User: How does this 68-residue minibinder sit on its target, a DUF1642 domain-containing protein from unclassified Caudoviricetes?

Target: MKHKHYEMIMAKAANMDLVVFYKLPCEEWWQPDSECESLPDEVEIDYFLCLPQHKDACLHWLNTGEVQGLVCGKWVDLYQEDMDMSLPLSFRCKLNEFRIKPRKEKRWIGVYKNGATTDACLLRKEAENHPMITDVSVNDWQFIEIEVEV

Starting design: SLLERAEKLMERFEENYTEYMDESDVINVYFLFKVFKRLVKEGDYEFAKEVFEEFARKAEKLIEEANN

Co-folded model of the target and the binder:
């Protein structure tokens, strides 16, 4: 009878540079194992392996975050339904590129008649109340909603 | 259809698989195939065609190398 994690133990033994993630039975979140020589050998613990270059994207994906893969020069969303058994191995492939999906969020800025801007604010009122705006200049400002990547 | 061609090529690829194929290339072939199928399902036919061509090029190259 093979160990529950036999295939992952063999993969780690064959390439000790692989990053080991673990998830304890009582916890919701995956964590990286800081011990580079540790094997994924505890029967009651869930494990996952990835190449070091994919560490951040892989951890984000394991913890239900959105990740993209580079395909033919375009970033493609990675969905669980598309990536069931082949996605785990894809994080061990040197040819693949992954990234944490950039989020686009809405912010407000004030724009002065000469093109100067306030910082991006979560709320319109924060842009309207920005310290750069004086009672004398208030009519020279426009307030617009923009998208930013976070 | 392009989907039928891709599925037939993947079957042919699996029939010609050997342990001597580079593991990263094999994983990449499967990854491109799955991305292609999703793009077709989503109706992004122009990008699906680009991905199919890359999938086919890689799969056929590996098959040819395995037979030589």
């Amino acid at each position: 009878m093979k160990h529950k994690h036999y295939e992952m133990i063999m993969a780690k033994a064959a390439n000790m540079d692989l990053v080991v993630f673990y998830k304890l039975p009582c916890e919701e979140w995956w964590q990286p194992d800081s011990e580079c020589e540790s094997l994924p050998d505890e029967v009651e613990i869930d494990y996952f392996l990835c190449l070091p270059q994919h560490k951040d994207a892989c951890l984000h994906w394991l913890n239900t975050g959105e990740v993209q893969g580079l395909v033919c020069g375009k970033w493609v969303d990675l969905y669980q339904e598309d990536m069931d058994m082949s996605l785990p191995l894809s994080f061990r492939c040197k040819l693949n590129e992954f990234r944490i999906k950039p989020r686009k969020e809405k912010r407000w800025i004030g724009v002065y008649k000469n093109g100067a801007t306030t910082d991006a604010c979560l709320l319109r009122k924060e842009a309207e109340n920005h310290p750069m705006i004086t009672d004398v200049s208030v009519n020279d400002w426009q307030f617009i909603e923009i998208e930013v990547e976070v | 259809s392009l989907l039928e061609r891709a599925e037939k090529l993947m079957e042919r690829f699996e029939e010609n698989y050997t342990e001597y194929m580079d593991e990263s290339d094999v994983i990449n072939v499967y990854f491109l195939f799955k991305v292609f199928k999703r793009l077709v399902k989503e109706g992004d036919y122009e990008f699906a065609k680009e991905v199919f061509e890359e999938f086919a090029r890689k799969a056929e190259k590996l098959i040819e190398e395995a037979n030589n």

Advisor: The structures and outcomes here are all computed, with nothing measured. The binder uses its second and third helices. On helix 2, S24, I27 and N28 meet target L95, C93 and N96 respectively, while F31 and V35 rest against target V71. Binder K34 and R38 form salt bridges with target D84 and D82. From helix 3, F47, V51 and E54 cover target V71, C72, K74 and V76.

User: With R38→N + F47→Y in the binder, is binding tightened or loosened?

Advisor: Loosened, by the look of the prediction. N38 hydrogen-bonds to target D82 but loses the salt bridge. Y47 trades packing against target V71 and C72 for backbone hydrogen bonds, and contacts with target C93, L95 and N96 disappear. The starting design stays.

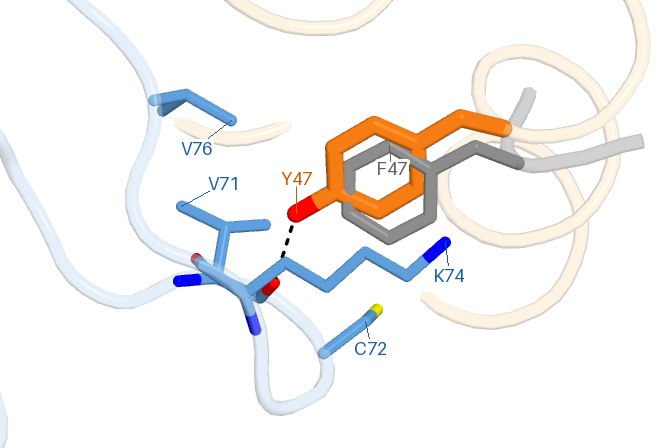
F47→Y beside target V71, C72, K74 and V76, with the old side chain gray, the new one orange and target residues blue. Each close-up shows one of several predicted models, with close polar atoms joined by dashes; the text follows the consensus of the predictions, so the two can differ.

User: Judge the R38→Y + F47→K variant: does binding drop?

Advisor: Yes, predicted binding drops sharply. Removing a salt-bridging arginine and putting charge on a largely nonpolar patch could both hurt, but the binder's placement is too uncertain to tell.

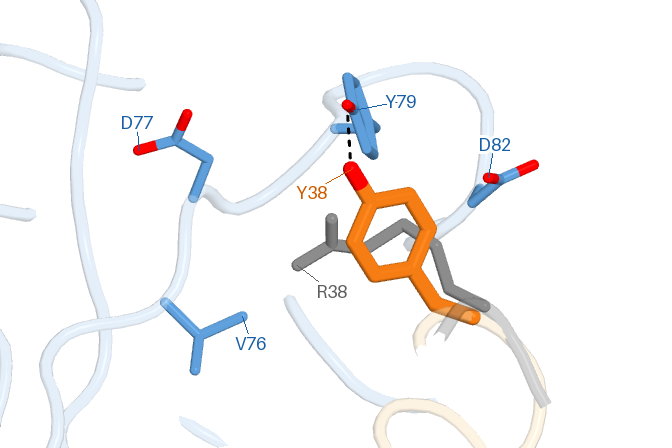
R38→Y beside target V76, D77, Y79 and D82.

User: True or false: N28→L + R38→Q would cost some binding.

Advisor: False; it is predicted to gain binding. L28 swaps a hydrogen bond to target N96 for nonpolar contact with target L95. Q38 loses the salt bridge but still holds the target's D77 backbone and Y79, which binder E42 now also engages. Either substitution could be responsible, and both carry forward in the best design so far.

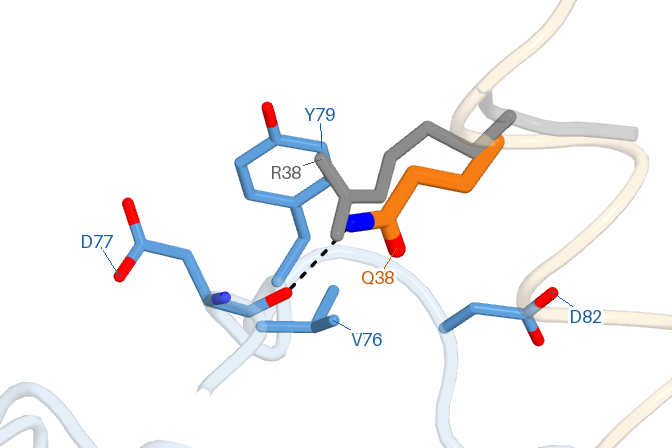
R38→Q beside target D77, Y79 and D82.

User: Does I27→F tighten or loosen that design's binding?

Advisor: Seemingly neither, as modelled. The ring keeps target L89 and C93 and adds target R92, with no evident benefit. Binder I27 stays.

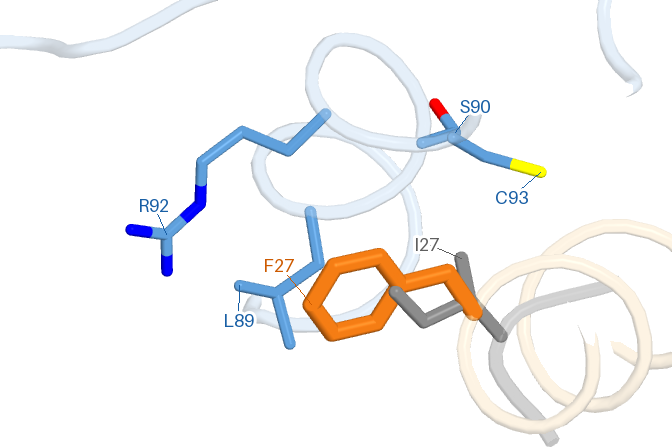
I27→F beside target L89, R92 and C93.

User: Judge F31→I: does binding drop?

Advisor: Yes, computed binding falls steeply. In the best design so far, F31 nestles among target V71, L78, S90, N96 and F98. Isoleucine reaches only S90, suggesting that being hydrophobic is not enough without the ring's reach.

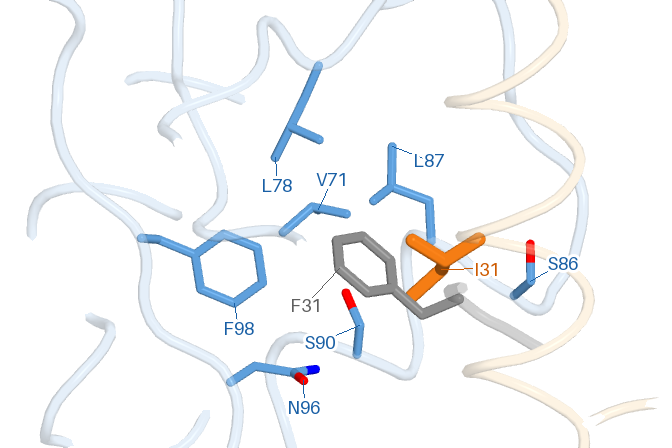
F31→I among target V71, L78, S90, N96 and F98.

User: True or false: F47→I + E50→F would cost some binding.

Advisor: True, much of the predicted binding is lost. F47 lies across target C72, K74 and V76, whereas binder E50 only grazes that strand region. Losing the ring at 47 is a plausible cause, but no reliable placement emerges to check it.

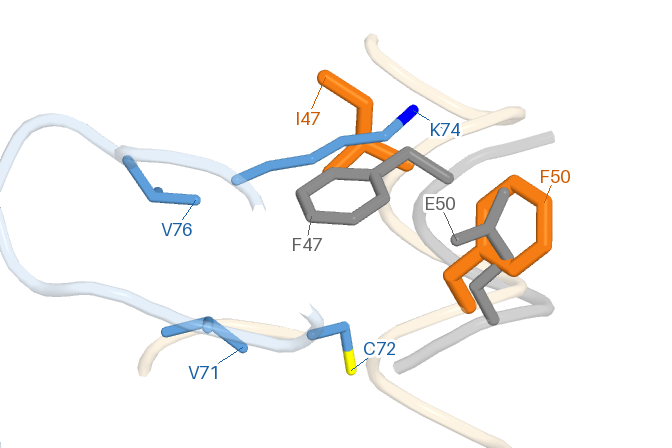
F47→I + E50→F beside target V71, C72, K74 and V76.

User: With K41→R + F47→V, is binding tightened or loosened?

Advisor: Greatly loosened, the prediction says. Binder position 41 hardly engages either way, while V47 retains only target K74. Valine is probably too short to cover this patch, and a new salt bridge from binder E50 to target K74 does not rescue the pair.

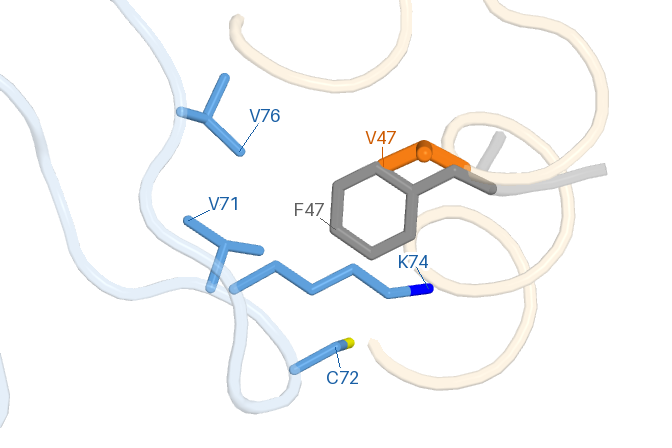
F47→V beside target C72, K74 and V76.

User: Judge F31→G: does binding drop?

Advisor: Yes, it is expected to drop heavily. With no side chain, G31 merely brushes target S86, presumably leaving the ring's pocket empty. Glycine may also destabilize the helix.

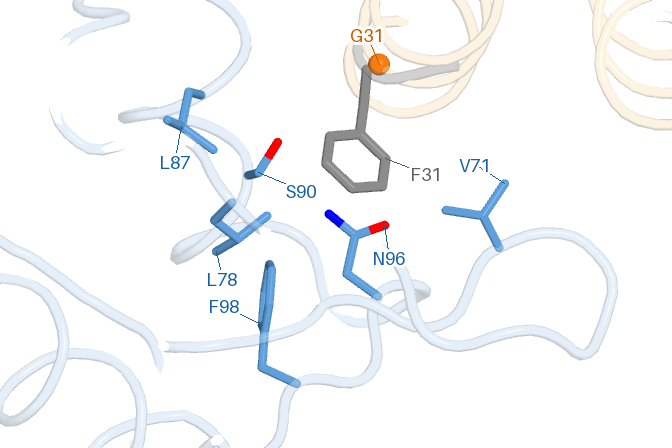
F31→G among target V71, L78, S90 and F98.

User: True or false: I27→L + F31→W would cost some binding.

Advisor: True, and the modelled loss is large. L27 lets go of target C93. W31 keeps most pocket contacts, exchanging target S90 for G69, but binder S24, Q38 and E42 each lose an interaction. The larger ring may displace the helix, though this step does not isolate it.

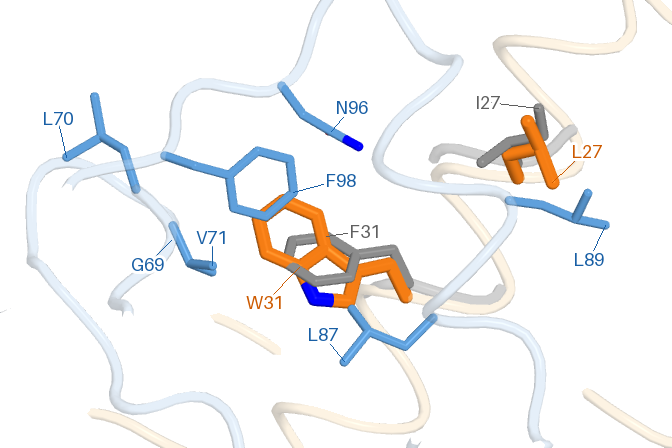
I27→L + F31→W beside target G69, V71, L89 and F98.

User: With S24→D, is binding tightened or loosened?

Advisor: Tightened, going by the prediction. Serine touches only target L95. Aspartate spans the target loop from C93 to L95, making a backbone hydrogen bond and a salt bridge with K94 there. Its negative charge appears well matched to that lysine, and D24 joins the best design so far.

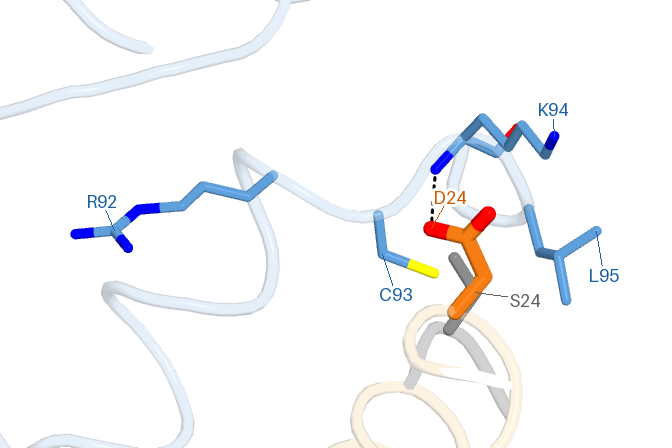
S24→D beside target C93, K94 and L95.

User: Judge E54→Y: does binding drop?

Advisor: No, computed binding holds steady. Either side chain leans on target C72, and extra contacts from binder L32 and F47 to target V71 bring no clear advantage. Binder E54 stays.

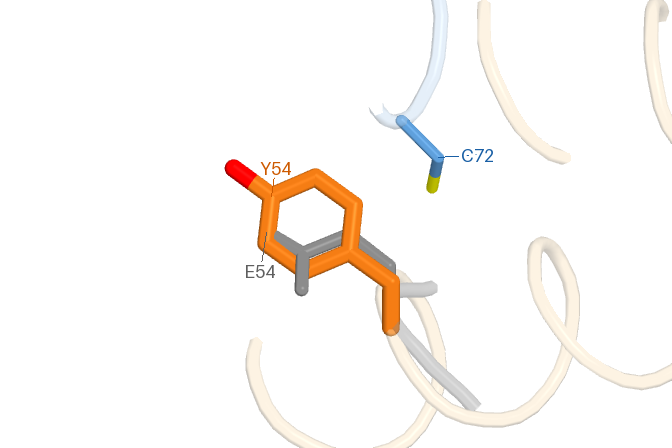
E54→Y beside target C72.

User: True or false: K34→Y + V51→W would cost some binding.

Advisor: True, predicted binding suffers badly. Y34 exchanges salt bridges to target D82 and D84 for a hydrogen bond to the target's Y79 backbone and packing against its E81, S86 and L87. W51 touches target C72 as well as V71, while binder F47 loses target V76, which may reflect crowding.

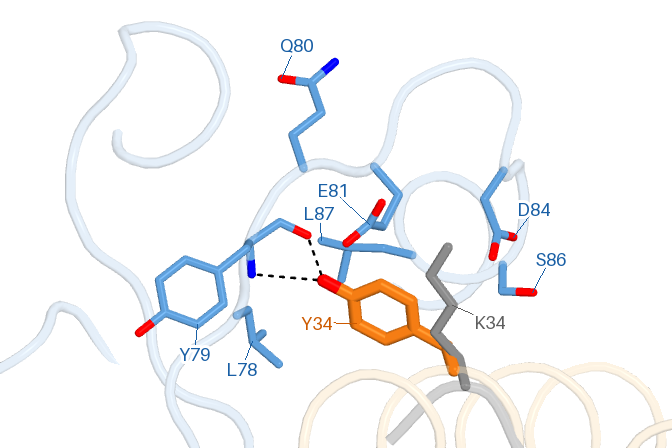
K34→Y beside target Y79, E81, S86 and L87.

User: With K34→Y + E42→V, is binding tightened or loosened?

Advisor: Tightened, as modelled. Y34 hydrogen-bonds to the target backbone at Y79 and E81 and lies against target E81, D84, S86 and L87. Binder K37 now pairs with target D84, while V42 gives up target Y79. Both substitutions carry forward. Tyrosine seems to suit this loop, casting suspicion on W51 in the previous step, although neither is tested alone.

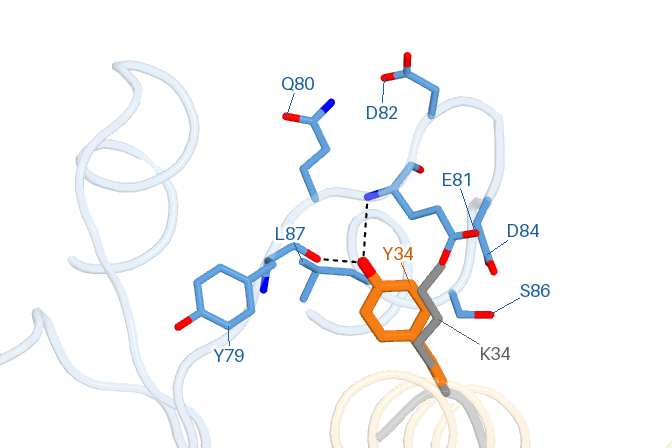
K34→Y beside target Y79, E81, D84, S86 and L87.

User: Judge K37→R + N68→Q: does binding drop?

Advisor: No, it is predicted to hold. R37 bridges to target E81 as well as D84, but binder Y34 loses some contact with both, perhaps cancelling the gain. Binder position 68 makes no lasting contact. Neither substitution is kept.

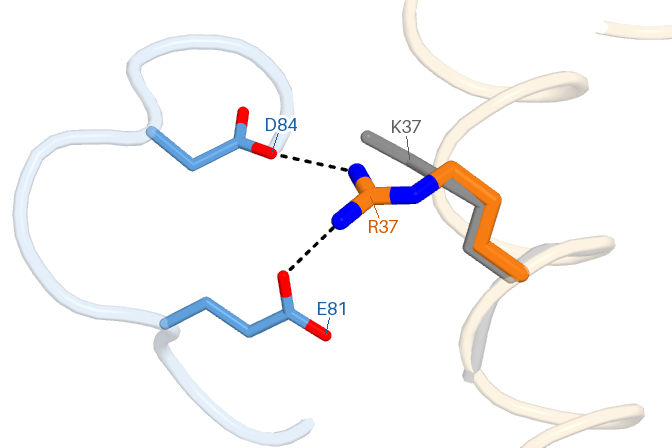
K37→R beside target E81 and D84.

User: True or false: E50→L would cost some binding.

Advisor: False; modelled binding is retained. Both side chains only skim the target near C72, so the choice seems to matter little. Binder E50 stays.

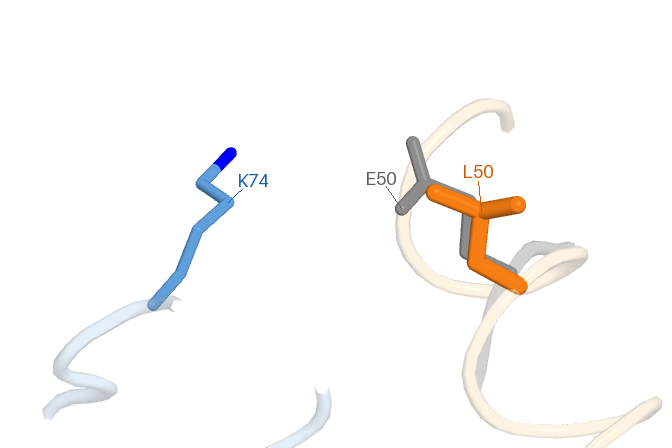
E50→L beside target K74.

User: With D22→E + D24→N, is binding tightened or loosened?

Advisor: Seemingly neither, in the prediction. N24 keeps the loop packing and backbone hydrogen bond but loses the salt bridge to target K94. E22 gains one with target R92, yet approaches the like-charged target E7. These effects may offset each other, and the pair is set aside.

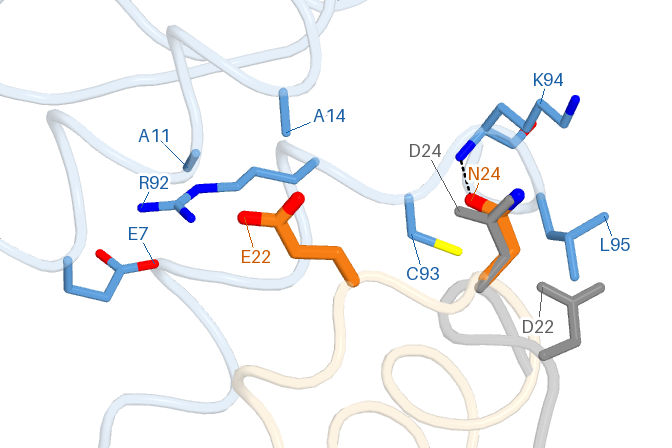
D22→E + D24→N beside target E7, R92, K94 and L95.

User: Judge L28→V + F31→H: does binding drop?

Advisor: Yes, computed binding drops. V28 still meets target L95. H31 hydrogen-bonds to target S90 but loses target V71 and L78, suggesting that a smaller, polar ring serves this pocket poorly, though valine may contribute.

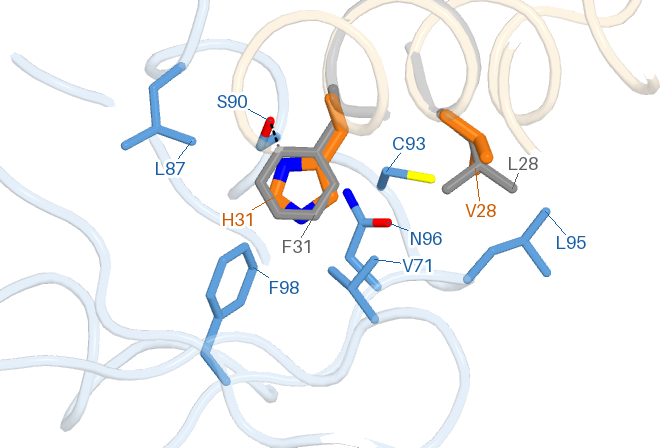
L28→V + F31→H beside target V71, S90, L95 and F98.

User: Which design comes out best, and what does this target want?

Advisor: The best carries S24→D + N28→L + K34→Y + R38→Q + E42→V. It is predicted to bind far better than the start, with a confidently modelled interface.

Final design: SLLERAEKLMERFEENYTEYMDEDDVILVYFLFYVFKQLVKVGDYEFAKEVFEEFARKAEKLIEEANN

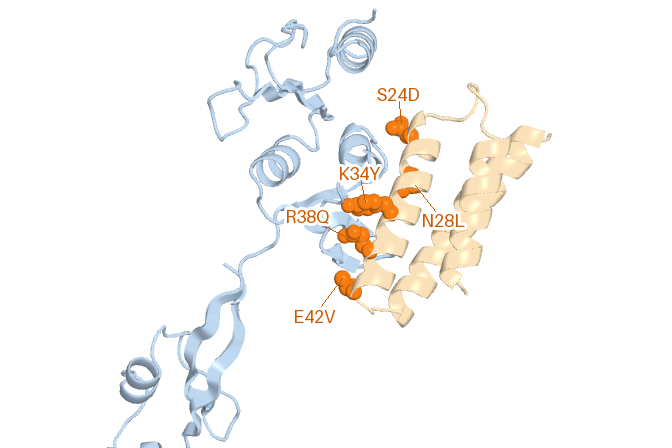
The final complex, with the target pale blue, the binder pale orange and side chains that differ from the start as orange spheres.

The predictions favor two phenylalanine anchors on the binder: F31 in the pocket around target V71, L78 and F98, and F47 across target C72, K74 and V76. Every variant replacing either fares worse, although F47 only ever changes alongside another residue.

Around them, they favor aspartate at binder position 24, facing target K94. With evidence only from paired substitutions, they also favor leucine at 28 against target L95, tyrosine at 34 bonding to the target's loop backbone, and glutamine at 38 beside target Y79. Binder K37 supplies a positive charge for target D84, and the compact V35 and V51 cover target V71.

They argue against shrinking either anchor or making it polar, and probably against tryptophan at binder position 31 or 51. Larger rings at 27 or 54, or leucine at 50, bring no predicted gain.